Mutations in a minibinder against a deer UPAR/Ly6 domain-containing protein

The binder covers a surface of strands and adjoining loops on a UPAR/Ly6 domain-containing protein from Cervidae, the deer family. This surface is largely hydrophobic and includes a strand edge available for backbone hydrogen bonds.

Target sequence, possibly one domain of the full protein: MILLPIVLMTLECFQCYRVNASGVCESRGGTCQTKENQQCFLRKIYEGGKLSYGHQGCSQLCIPMKLFNLNITVEYKCCQDSPLCNKF

Starting binder, 93 residues: NKKIKKIMIEIIKKIQKLEGNREEILKEVKKTAKKILPNYLEAKKKEGEEEEEEIEKEAEEILKFIMDVIEEFIKLQLKKGGKSKQTIQVEFE

At the start, binder helix 1 rests on target Ile63 and Met65, helix 3 lies across the hydrophobic patch, and a short C-terminal strand pairs with the target backbone from Pro64 to Phe68. All structures and effects on binding are computed rather than measured, and are best read as plausible estimates. Mutations are always in the binder, and each variant is made from, and compared with, the best design so far, called the incumbent.

1. Ile4 to Val shortens a helix 1 residue resting on target Ile63, and Glu61 to Met replaces a helix 3 residue that grazes target Gln60 and Leu61. Predicted binding is essentially unchanged, and the starting design remains the incumbent. Val4 touches target Leu61 and Ile63, and Met61 lies against target Gln60, with no evident net benefit.

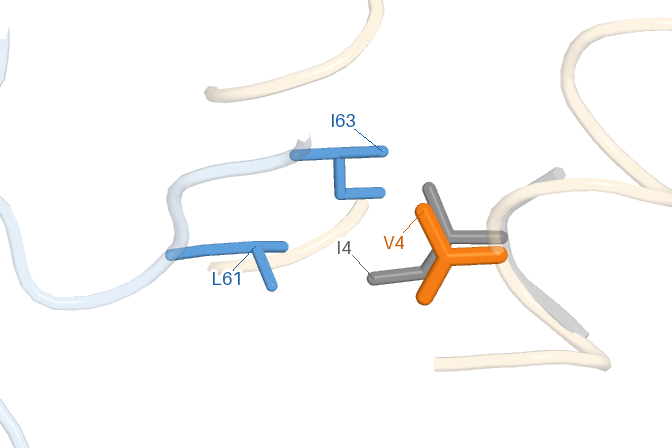
Ile4 to Val, with the old side chain in gray, the new one in orange, and target Leu61 and Ile63 in blue. The close-ups each come from a single predicted structure, whose polar contacts are dashed; the text goes by what most predictions agree on, which may be fewer bonds.

2. In helix 3, Lys79 to Arg is paired with Lys80 to Val. Lys79 only brushes target Glu47, and Lys80 has no stable contact. The variant is predicted to bind far worse and is discarded. Arg79 forms a salt bridge with target Glu47, and Val80 finds no partner, so the contacts leave the loss unexplained.

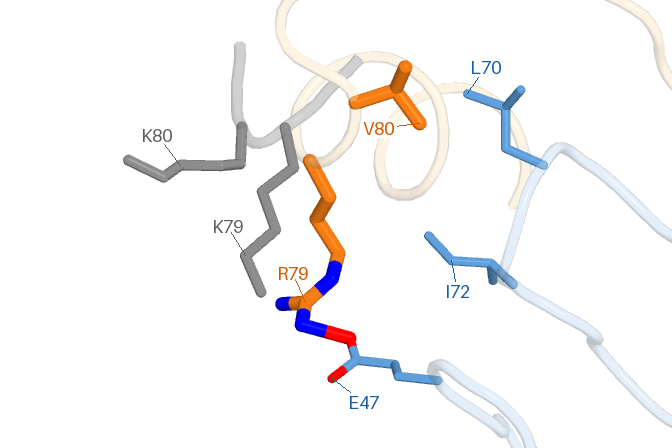
Lys79 to Arg and Lys80 to Val, with target Glu47, Leu70 and Ile72.

3. Leu76 to Ala trims a helix 3 side chain lying against target Ile45, Tyr53 and Ile72, while Lys80 to Val again replaces the unengaged lysine. The pair is predicted to stabilize the complex, and both are carried forward. Ala76 retains only target Ile72, and Val80 now meets target Glu47 and Ile72. A smaller residue at 76 may let this end of the helix settle closer, although neither mutation is tested alone.

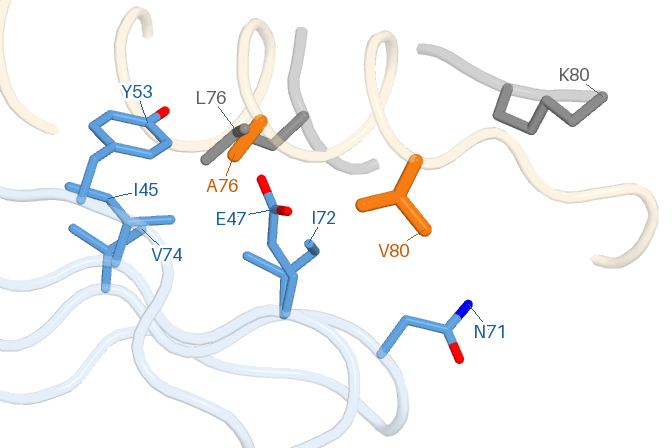
Leu76 to Ala and Lys80 to Val, with target Ile45, Glu47, Tyr53 and Ile72.

4. Lys5 to Asp reverses a helix 1 charge in light contact with target Ile63, and Ile88 to Thr alters a loop residue resting on target Leu67. The modelled interaction gets much weaker, and the incumbent stays. The binder cannot be placed reliably on the target, so no structural explanation is available.

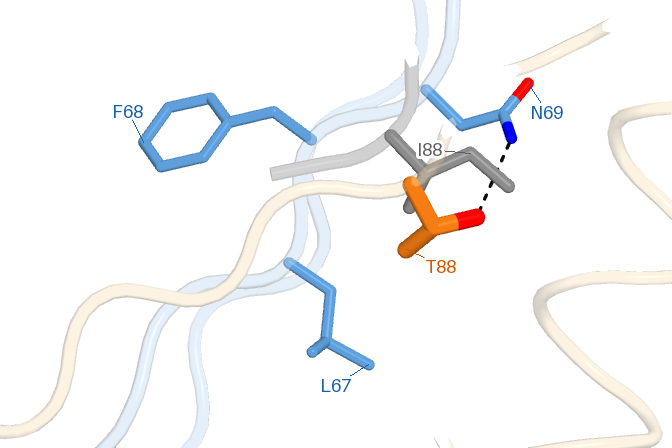
Ile88 to Thr, with target Leu67, Phe68 and Asn69.

5. Ile88 to Tyr enlarges the same neighbor of target Leu67, and Glu93 to Val changes the last residue, which touches target Pro64 and lies near the like charge of target Glu75. This variant is predicted to bind worse and is set aside. The contacts with target Leu67 and Pro64 persist, but hydrogen bonds from binder Glu72 to target Tyr53 and from binder Gln86 to the target Leu70 backbone disappear, perhaps outweighing any relief of repulsion.

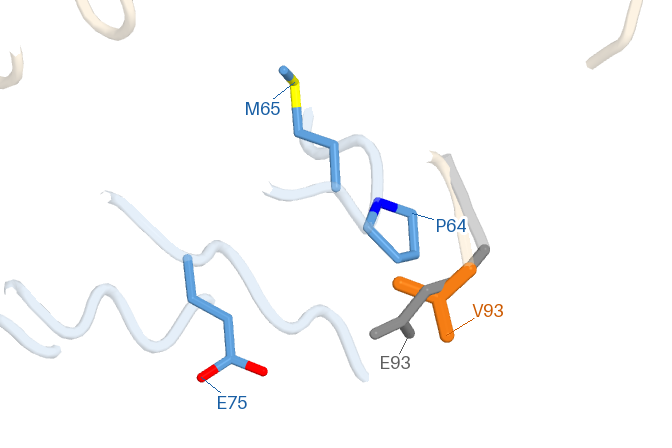
Glu93 to Val, with target Pro64, Met65 and Glu75.

6. Lys64 to Asp affects a helix 3 position with no lasting target contact, and Gln89 to Asn shortens a strand residue that pairs with and leans on target Phe68. The modelled interaction gets stronger, making this variant the incumbent. Asn89 keeps those contacts and adds a side-chain hydrogen bond to the target Phe68 backbone, while the binder Thr87 backbone bonds to target Asn69. Firmer strand pairing is a plausible cause, though Asp64 may contribute.

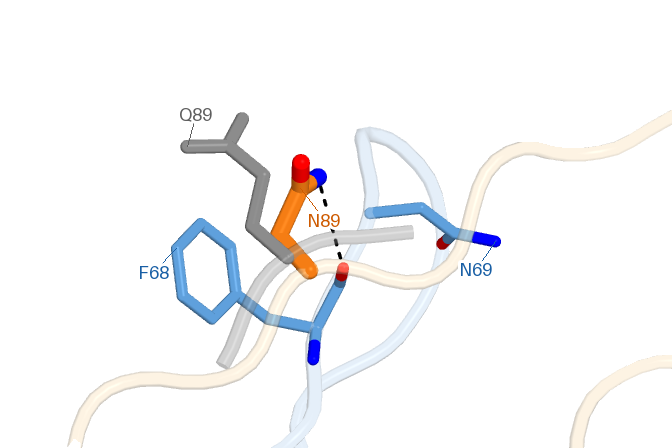
Gln89 to Asn, with target Phe68 and Asn69.

7. Glu61 to Lys replaces a hydrogen-bond partner of target Gln60, and Val69 to Ile enlarges a helix 3 residue seated on target Met65, Leu67 and Tyr76. Together they are predicted to destabilize the complex, and neither is kept. Lys61 touches target Gln60 and Leu61 without the hydrogen bond, and Ile69 trades target Tyr76 for Val74. Binder Ile4 and Lys5 lose contacts, suggesting that the added bulk shifts the helices.

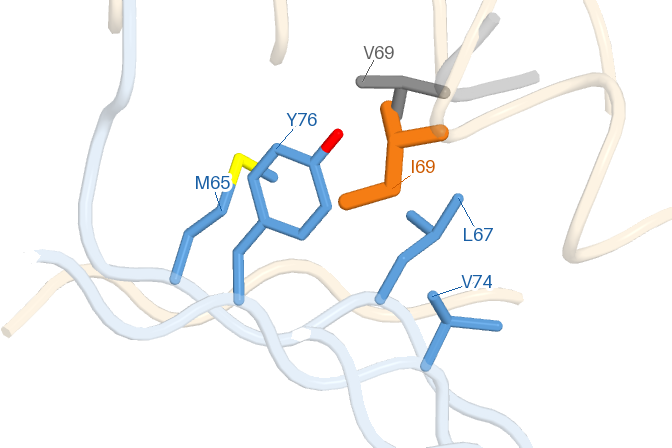
Val69 to Ile, with target Met65, Leu67, Val74 and Tyr76.

8. Phe65 to Ser and Phe73 to Tyr alter the aromatic residues of helix 3. The first covers target Leu61, Ile63 and Met65, and the second target Leu67, Phe68 and Ile72. The variant is predicted to bind much worse and is dropped. Ser65 only hydrogen-bonds to the target Leu61 backbone, whereas Tyr73 keeps its packing and bonds to target Asn69. Lost hydrophobic burial at 65 is the likelier cause, but it is not isolated.

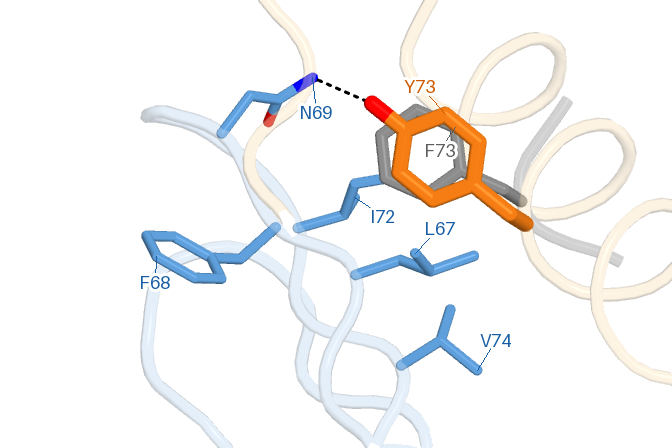
Phe73 to Tyr, with target Leu67, Phe68, Asn69, Ile72 and Val74.

9. Ile25 to Val, off the interface in helix 2, accompanies Val69 to Asn, at the position over target Met65, Leu67 and Tyr76. The modelled interaction weakens, so the incumbent stands. Asn69 keeps target Met65 and hydrogen-bonds to target Arg43, which loses its salt bridges to binder Asp68 and Glu72. An amide probably suits this nonpolar site poorly and may compete for the arginine.

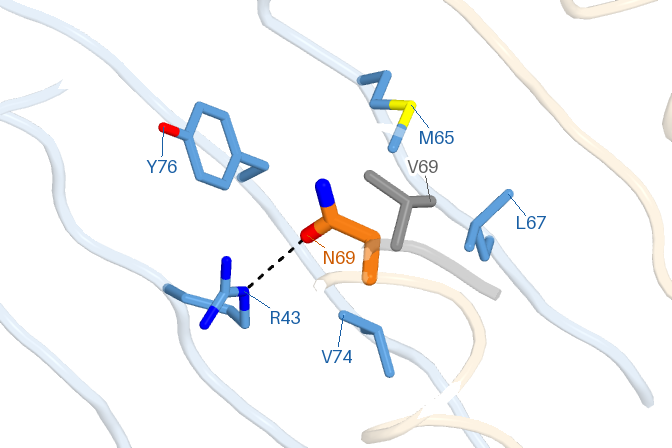
Val69 to Asn, with target Arg43, Met65, Leu67 and Tyr76.

10. Ile4 to Val, beside target Leu61 and Ile63, is combined with Asn89 to Ser, opposite target Phe68. Little changes in predicted binding, and the incumbent is retained. Val4 keeps the same partners. Ser89 preserves the backbone pairing and packing but lacks the side-chain hydrogen bond, which therefore appears dispensable.

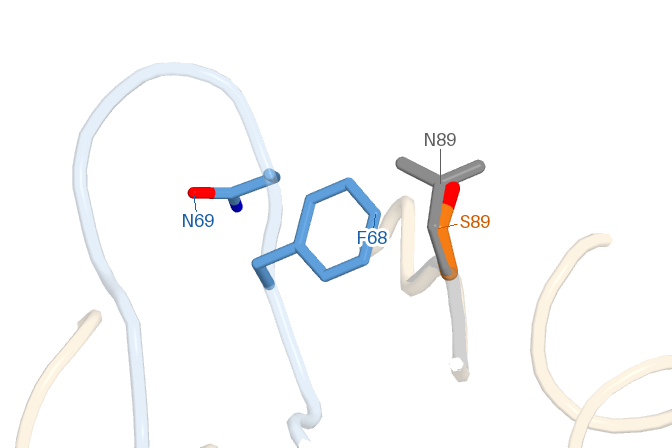
Asn89 to Ser, with target Phe68 and Asn69.

11. Val80 to Lys restores lysine at a position touching target Glu47 and Ile72, and Glu93 to Gln neutralizes a residue that contacts target Pro64 and forms a salt bridge with target Lys77. The complex is predicted to be about as stable as before, and neither mutation is adopted. Lys80 disengages, and Gln93 holds only target Pro64. Neither the valine packing nor the salt bridge seems essential.

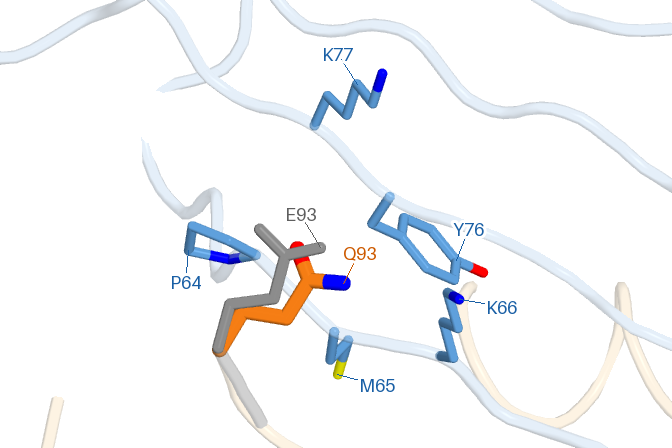
Glu93 to Gln, with target Pro64, Lys66 and Lys77.

12. Leu41 to Tyr changes a helix 2 residue clear of the target, and Glu61 to Met replaces the acid hydrogen-bonded to target Gln60. The variant is predicted to bind worse and is not kept. Tyr41 stays out of contact, while Met61 lies on target Gln60 and Leu61 without the bond. That loss may matter here; in variant 1, where methionine is tolerated, there is no such bond to lose. An effect of Tyr41 remains possible.

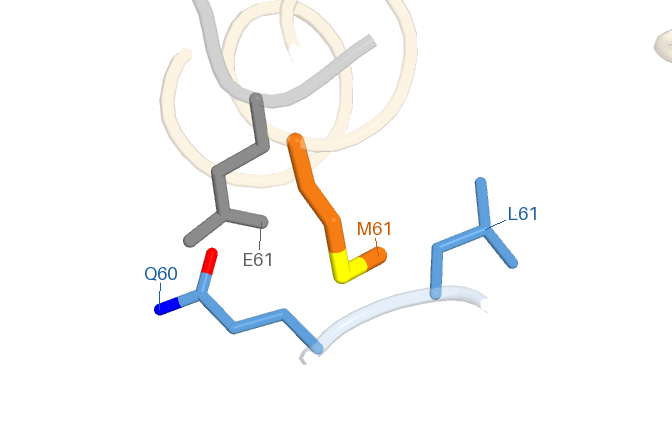
Glu61 to Met, with target Gln60 and Leu61.

13. Val80 to Lys, next to target Glu47 and Ile72, comes with Ile88 to Phe, at a loop position now only skimming target Leu67 and Phe68. A weaker modelled interaction leaves the incumbent in place. Lys80 again disengages, Phe88 rests on target Leu67, and binder Glu72 loses its contact with target Ile45 and its bond to target Tyr53. The resemblance to variant 5 suggests that a ring at 88 disturbs the seating of helix 3.

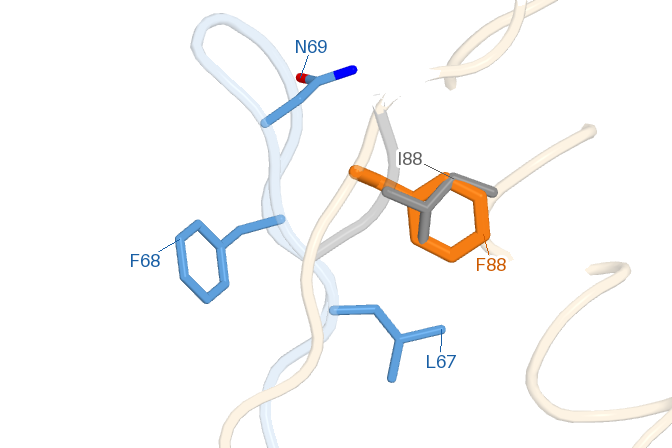
Ile88 to Phe, with target Leu67, Phe68 and Asn69.

14. Glu72 to Asp shortens a helix 3 acid that engages target Arg43, Ile45, Tyr53 and His55, and Glu91 to Leu changes a strand residue whose backbone pairs with target Lys66. These mutations are predicted to destabilize the complex and are discarded. Leu91 preserves the pairing and Asp72 reaches the same partners, but binder Asp68 loses its salt bridge to target Arg43. The shorter acid may distort this polar network, though Leu91 could share responsibility.

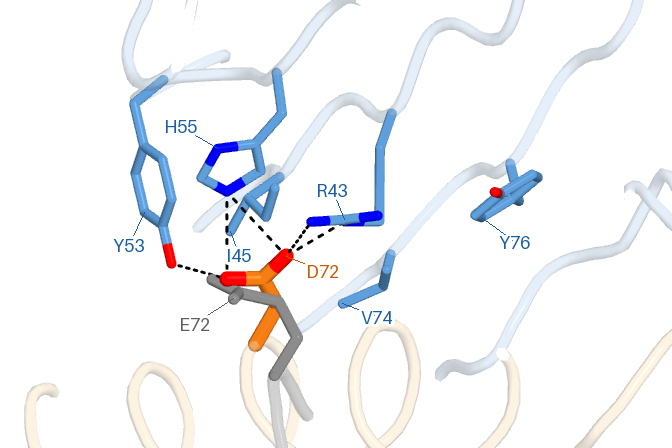
Glu72 to Asp, with target Arg43, Ile45, Tyr53 and His55.

15. Asn1 to Phe replaces the first residue, which has no settled contact, and Val90 to Met lengthens a strand residue lying on target Leu67. The modelled interaction becomes far weaker, and the incumbent holds. Phe1 reaches target Ile63, and Met90 spans target Met65 and Leu67. Binder Thr87 loses its bond to target Asn69, hinting at crowding, but the contacts hardly explain so large an effect.

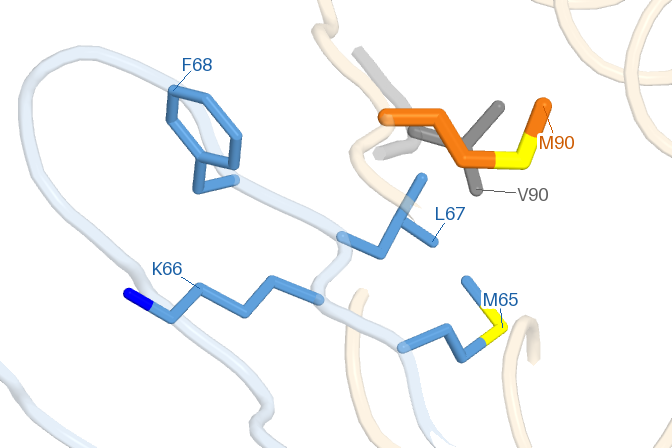
Val90 to Met, with target Met65, Lys66, Leu67 and Phe68.

16. Val69 to Ile, over target Met65, Leu67 and Tyr76, is joined by Glu93 to Gln, beside target Pro64 and Lys77. The combination is predicted to bind worse and is dropped. Ile69 adds target Val74, Gln93 gives up the salt bridge, and binder Ile4, Lys5 and Glu72 lose the same contacts as in variant 7. Since Gln93 is tolerated in variant 11, the extra bulk of Ile69 is the probable cause.

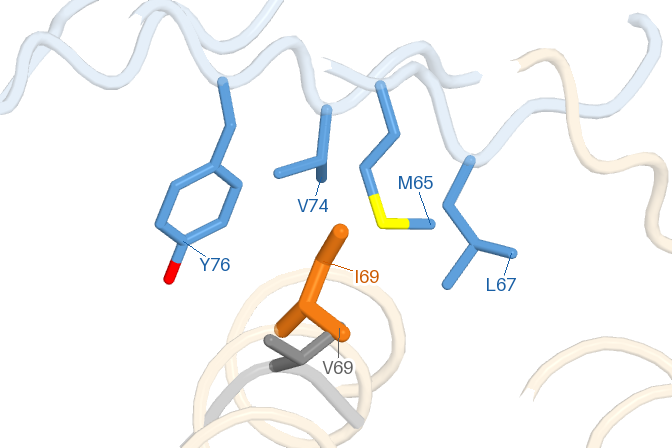
Val69 to Ile, with target Met65, Leu67, Val74 and Tyr76.

17. Lys79 to Arg changes a residue now salt-bridged to target Glu47 and near the like charge of target Arg18, while Gly81 to Gln adds a side chain at an unengaged helix 3 position. The variant is predicted to bind better and becomes the incumbent. Arg79 keeps the salt bridge and both touches and hydrogen-bonds to target Tyr53, and Gln81 meets target Asn71. Either gain could help. The contrast with variant 2 suggests that arginine depends on its surroundings, perhaps on room left by Ala76.

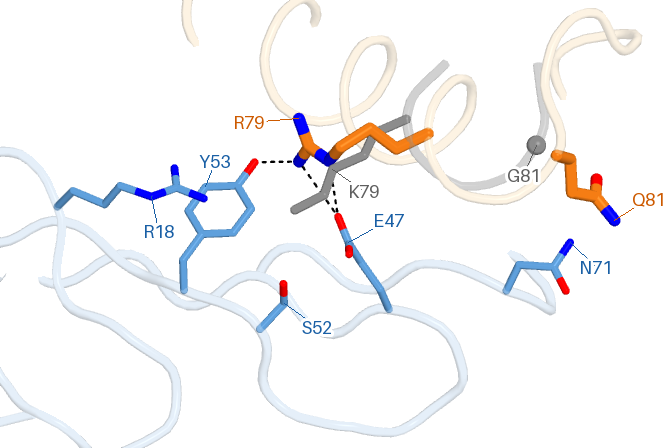
Lys79 to Arg and Gly81 to Gln, with target Arg18, Glu47, Tyr53 and Asn71.

18. Gln77 to His replaces a helix 3 residue hydrogen-bonded to target Asn69, and Asn89 to Gly removes the side chain against target Phe68. The pair is predicted to destabilize the complex severely and is rejected. His77 scarcely reaches target Asn69, Gly89 keeps only its backbone pairing, and binder Glu72 loses its salt bridge to target Arg43. Lost polar contacts and a more flexible strand may both contribute.

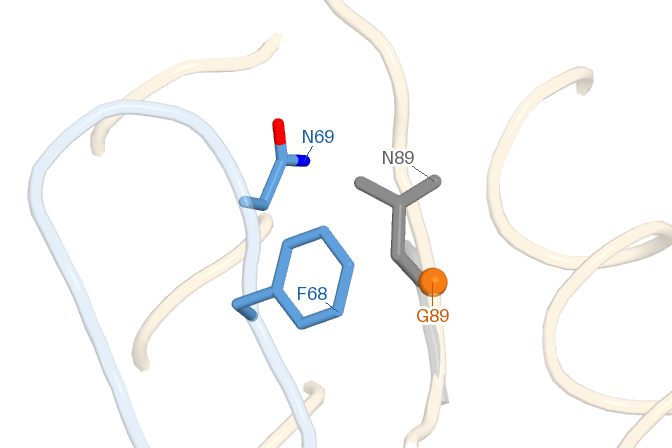
Asn89 to Gly, with target Phe68 and Asn69.

19. Asn1 to Ser shortens a residue now touching target Ile63, and Thr87 to Asn alters a loop residue whose backbone bonds to target Asn69. The modelled interaction stays about level, and the incumbent is unchanged. Ser1 loses contact, while Asn87 keeps the bond and also leans on target Asn69. These effects may be small or may cancel.

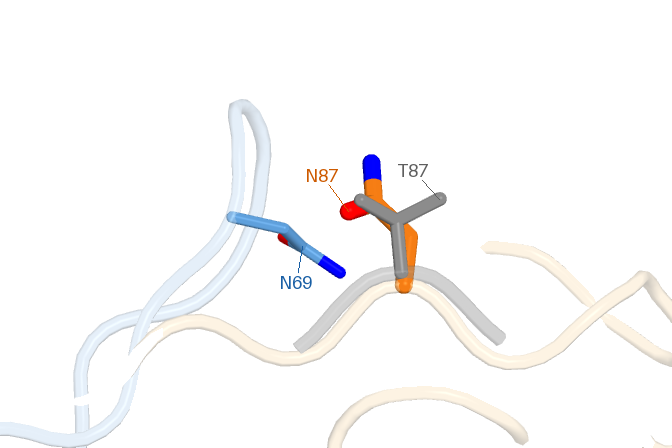
Thr87 to Asn, with target Asn69.

The best design overall is variant 17, which has a confidently modelled interface and is predicted to bind far better than the start. It carries Lys64 to Asp, Leu76 to Ala, Lys79 to Arg, Lys80 to Val, Gly81 to Gln and Gln89 to Asn.

Final sequence: NKKIKKIMIEIIKKIQKLEGNREEILKEVKKTAKKILPNYLEAKKKEGEEEEEEIEKEAEEILDFIMDVIEEFIKAQLRVQGKSKQTINVEFE

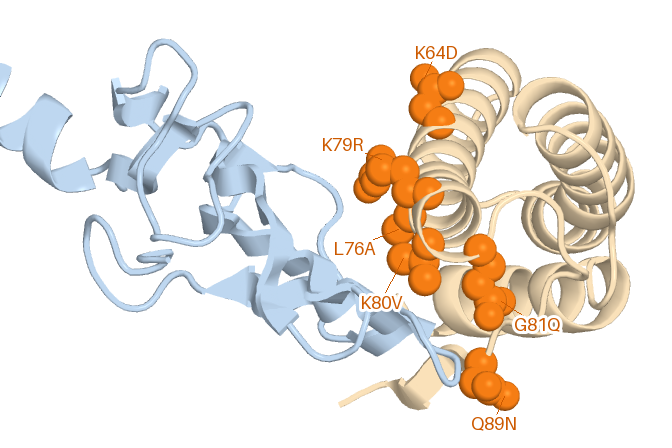
The final complex, with the target in pale blue, the binder in pale orange, and side chains that differ from the start as orange spheres.

For this target, the predictions favor a closely fitted hydrophobic center on helix 3, although paired mutations make each assignment an inference. Binder Phe65 covers target Leu61 and Ile63, binder Val69 sits on target Met65, Leu67 and Tyr76, and binder Phe73 lies among target Leu67, Phe68, Ile72 and Val74. Beside this center, they favor acids at binder positions 68 and 72 facing target Arg43, with glutamate at 72, and binder Gln77 bonded to target Asn69. At the helix end, the preferred combination is a small Ala76 with Arg79 and Gln81, together reaching target Glu47, Tyr53, Asn71 and Ile72.

The predictions also favor backbone pairing of binder residues 89 to 93 along the target strand edge, with a small polar residue such as asparagine or serine at 89 and a compact valine at 90. Binder positions 4, 80, 87 and 93 allow some variation. The changes to avoid, each found in variants with weaker predicted binding, are serine at 65, a larger or polar residue at 69, an aromatic ring at 88, glycine at 89, and loss of the hydrogen bond from binder Glu61 to target Gln60. Extra hydrophobic contact from a bulkier side chain is not in itself enough to strengthen the modelled interaction.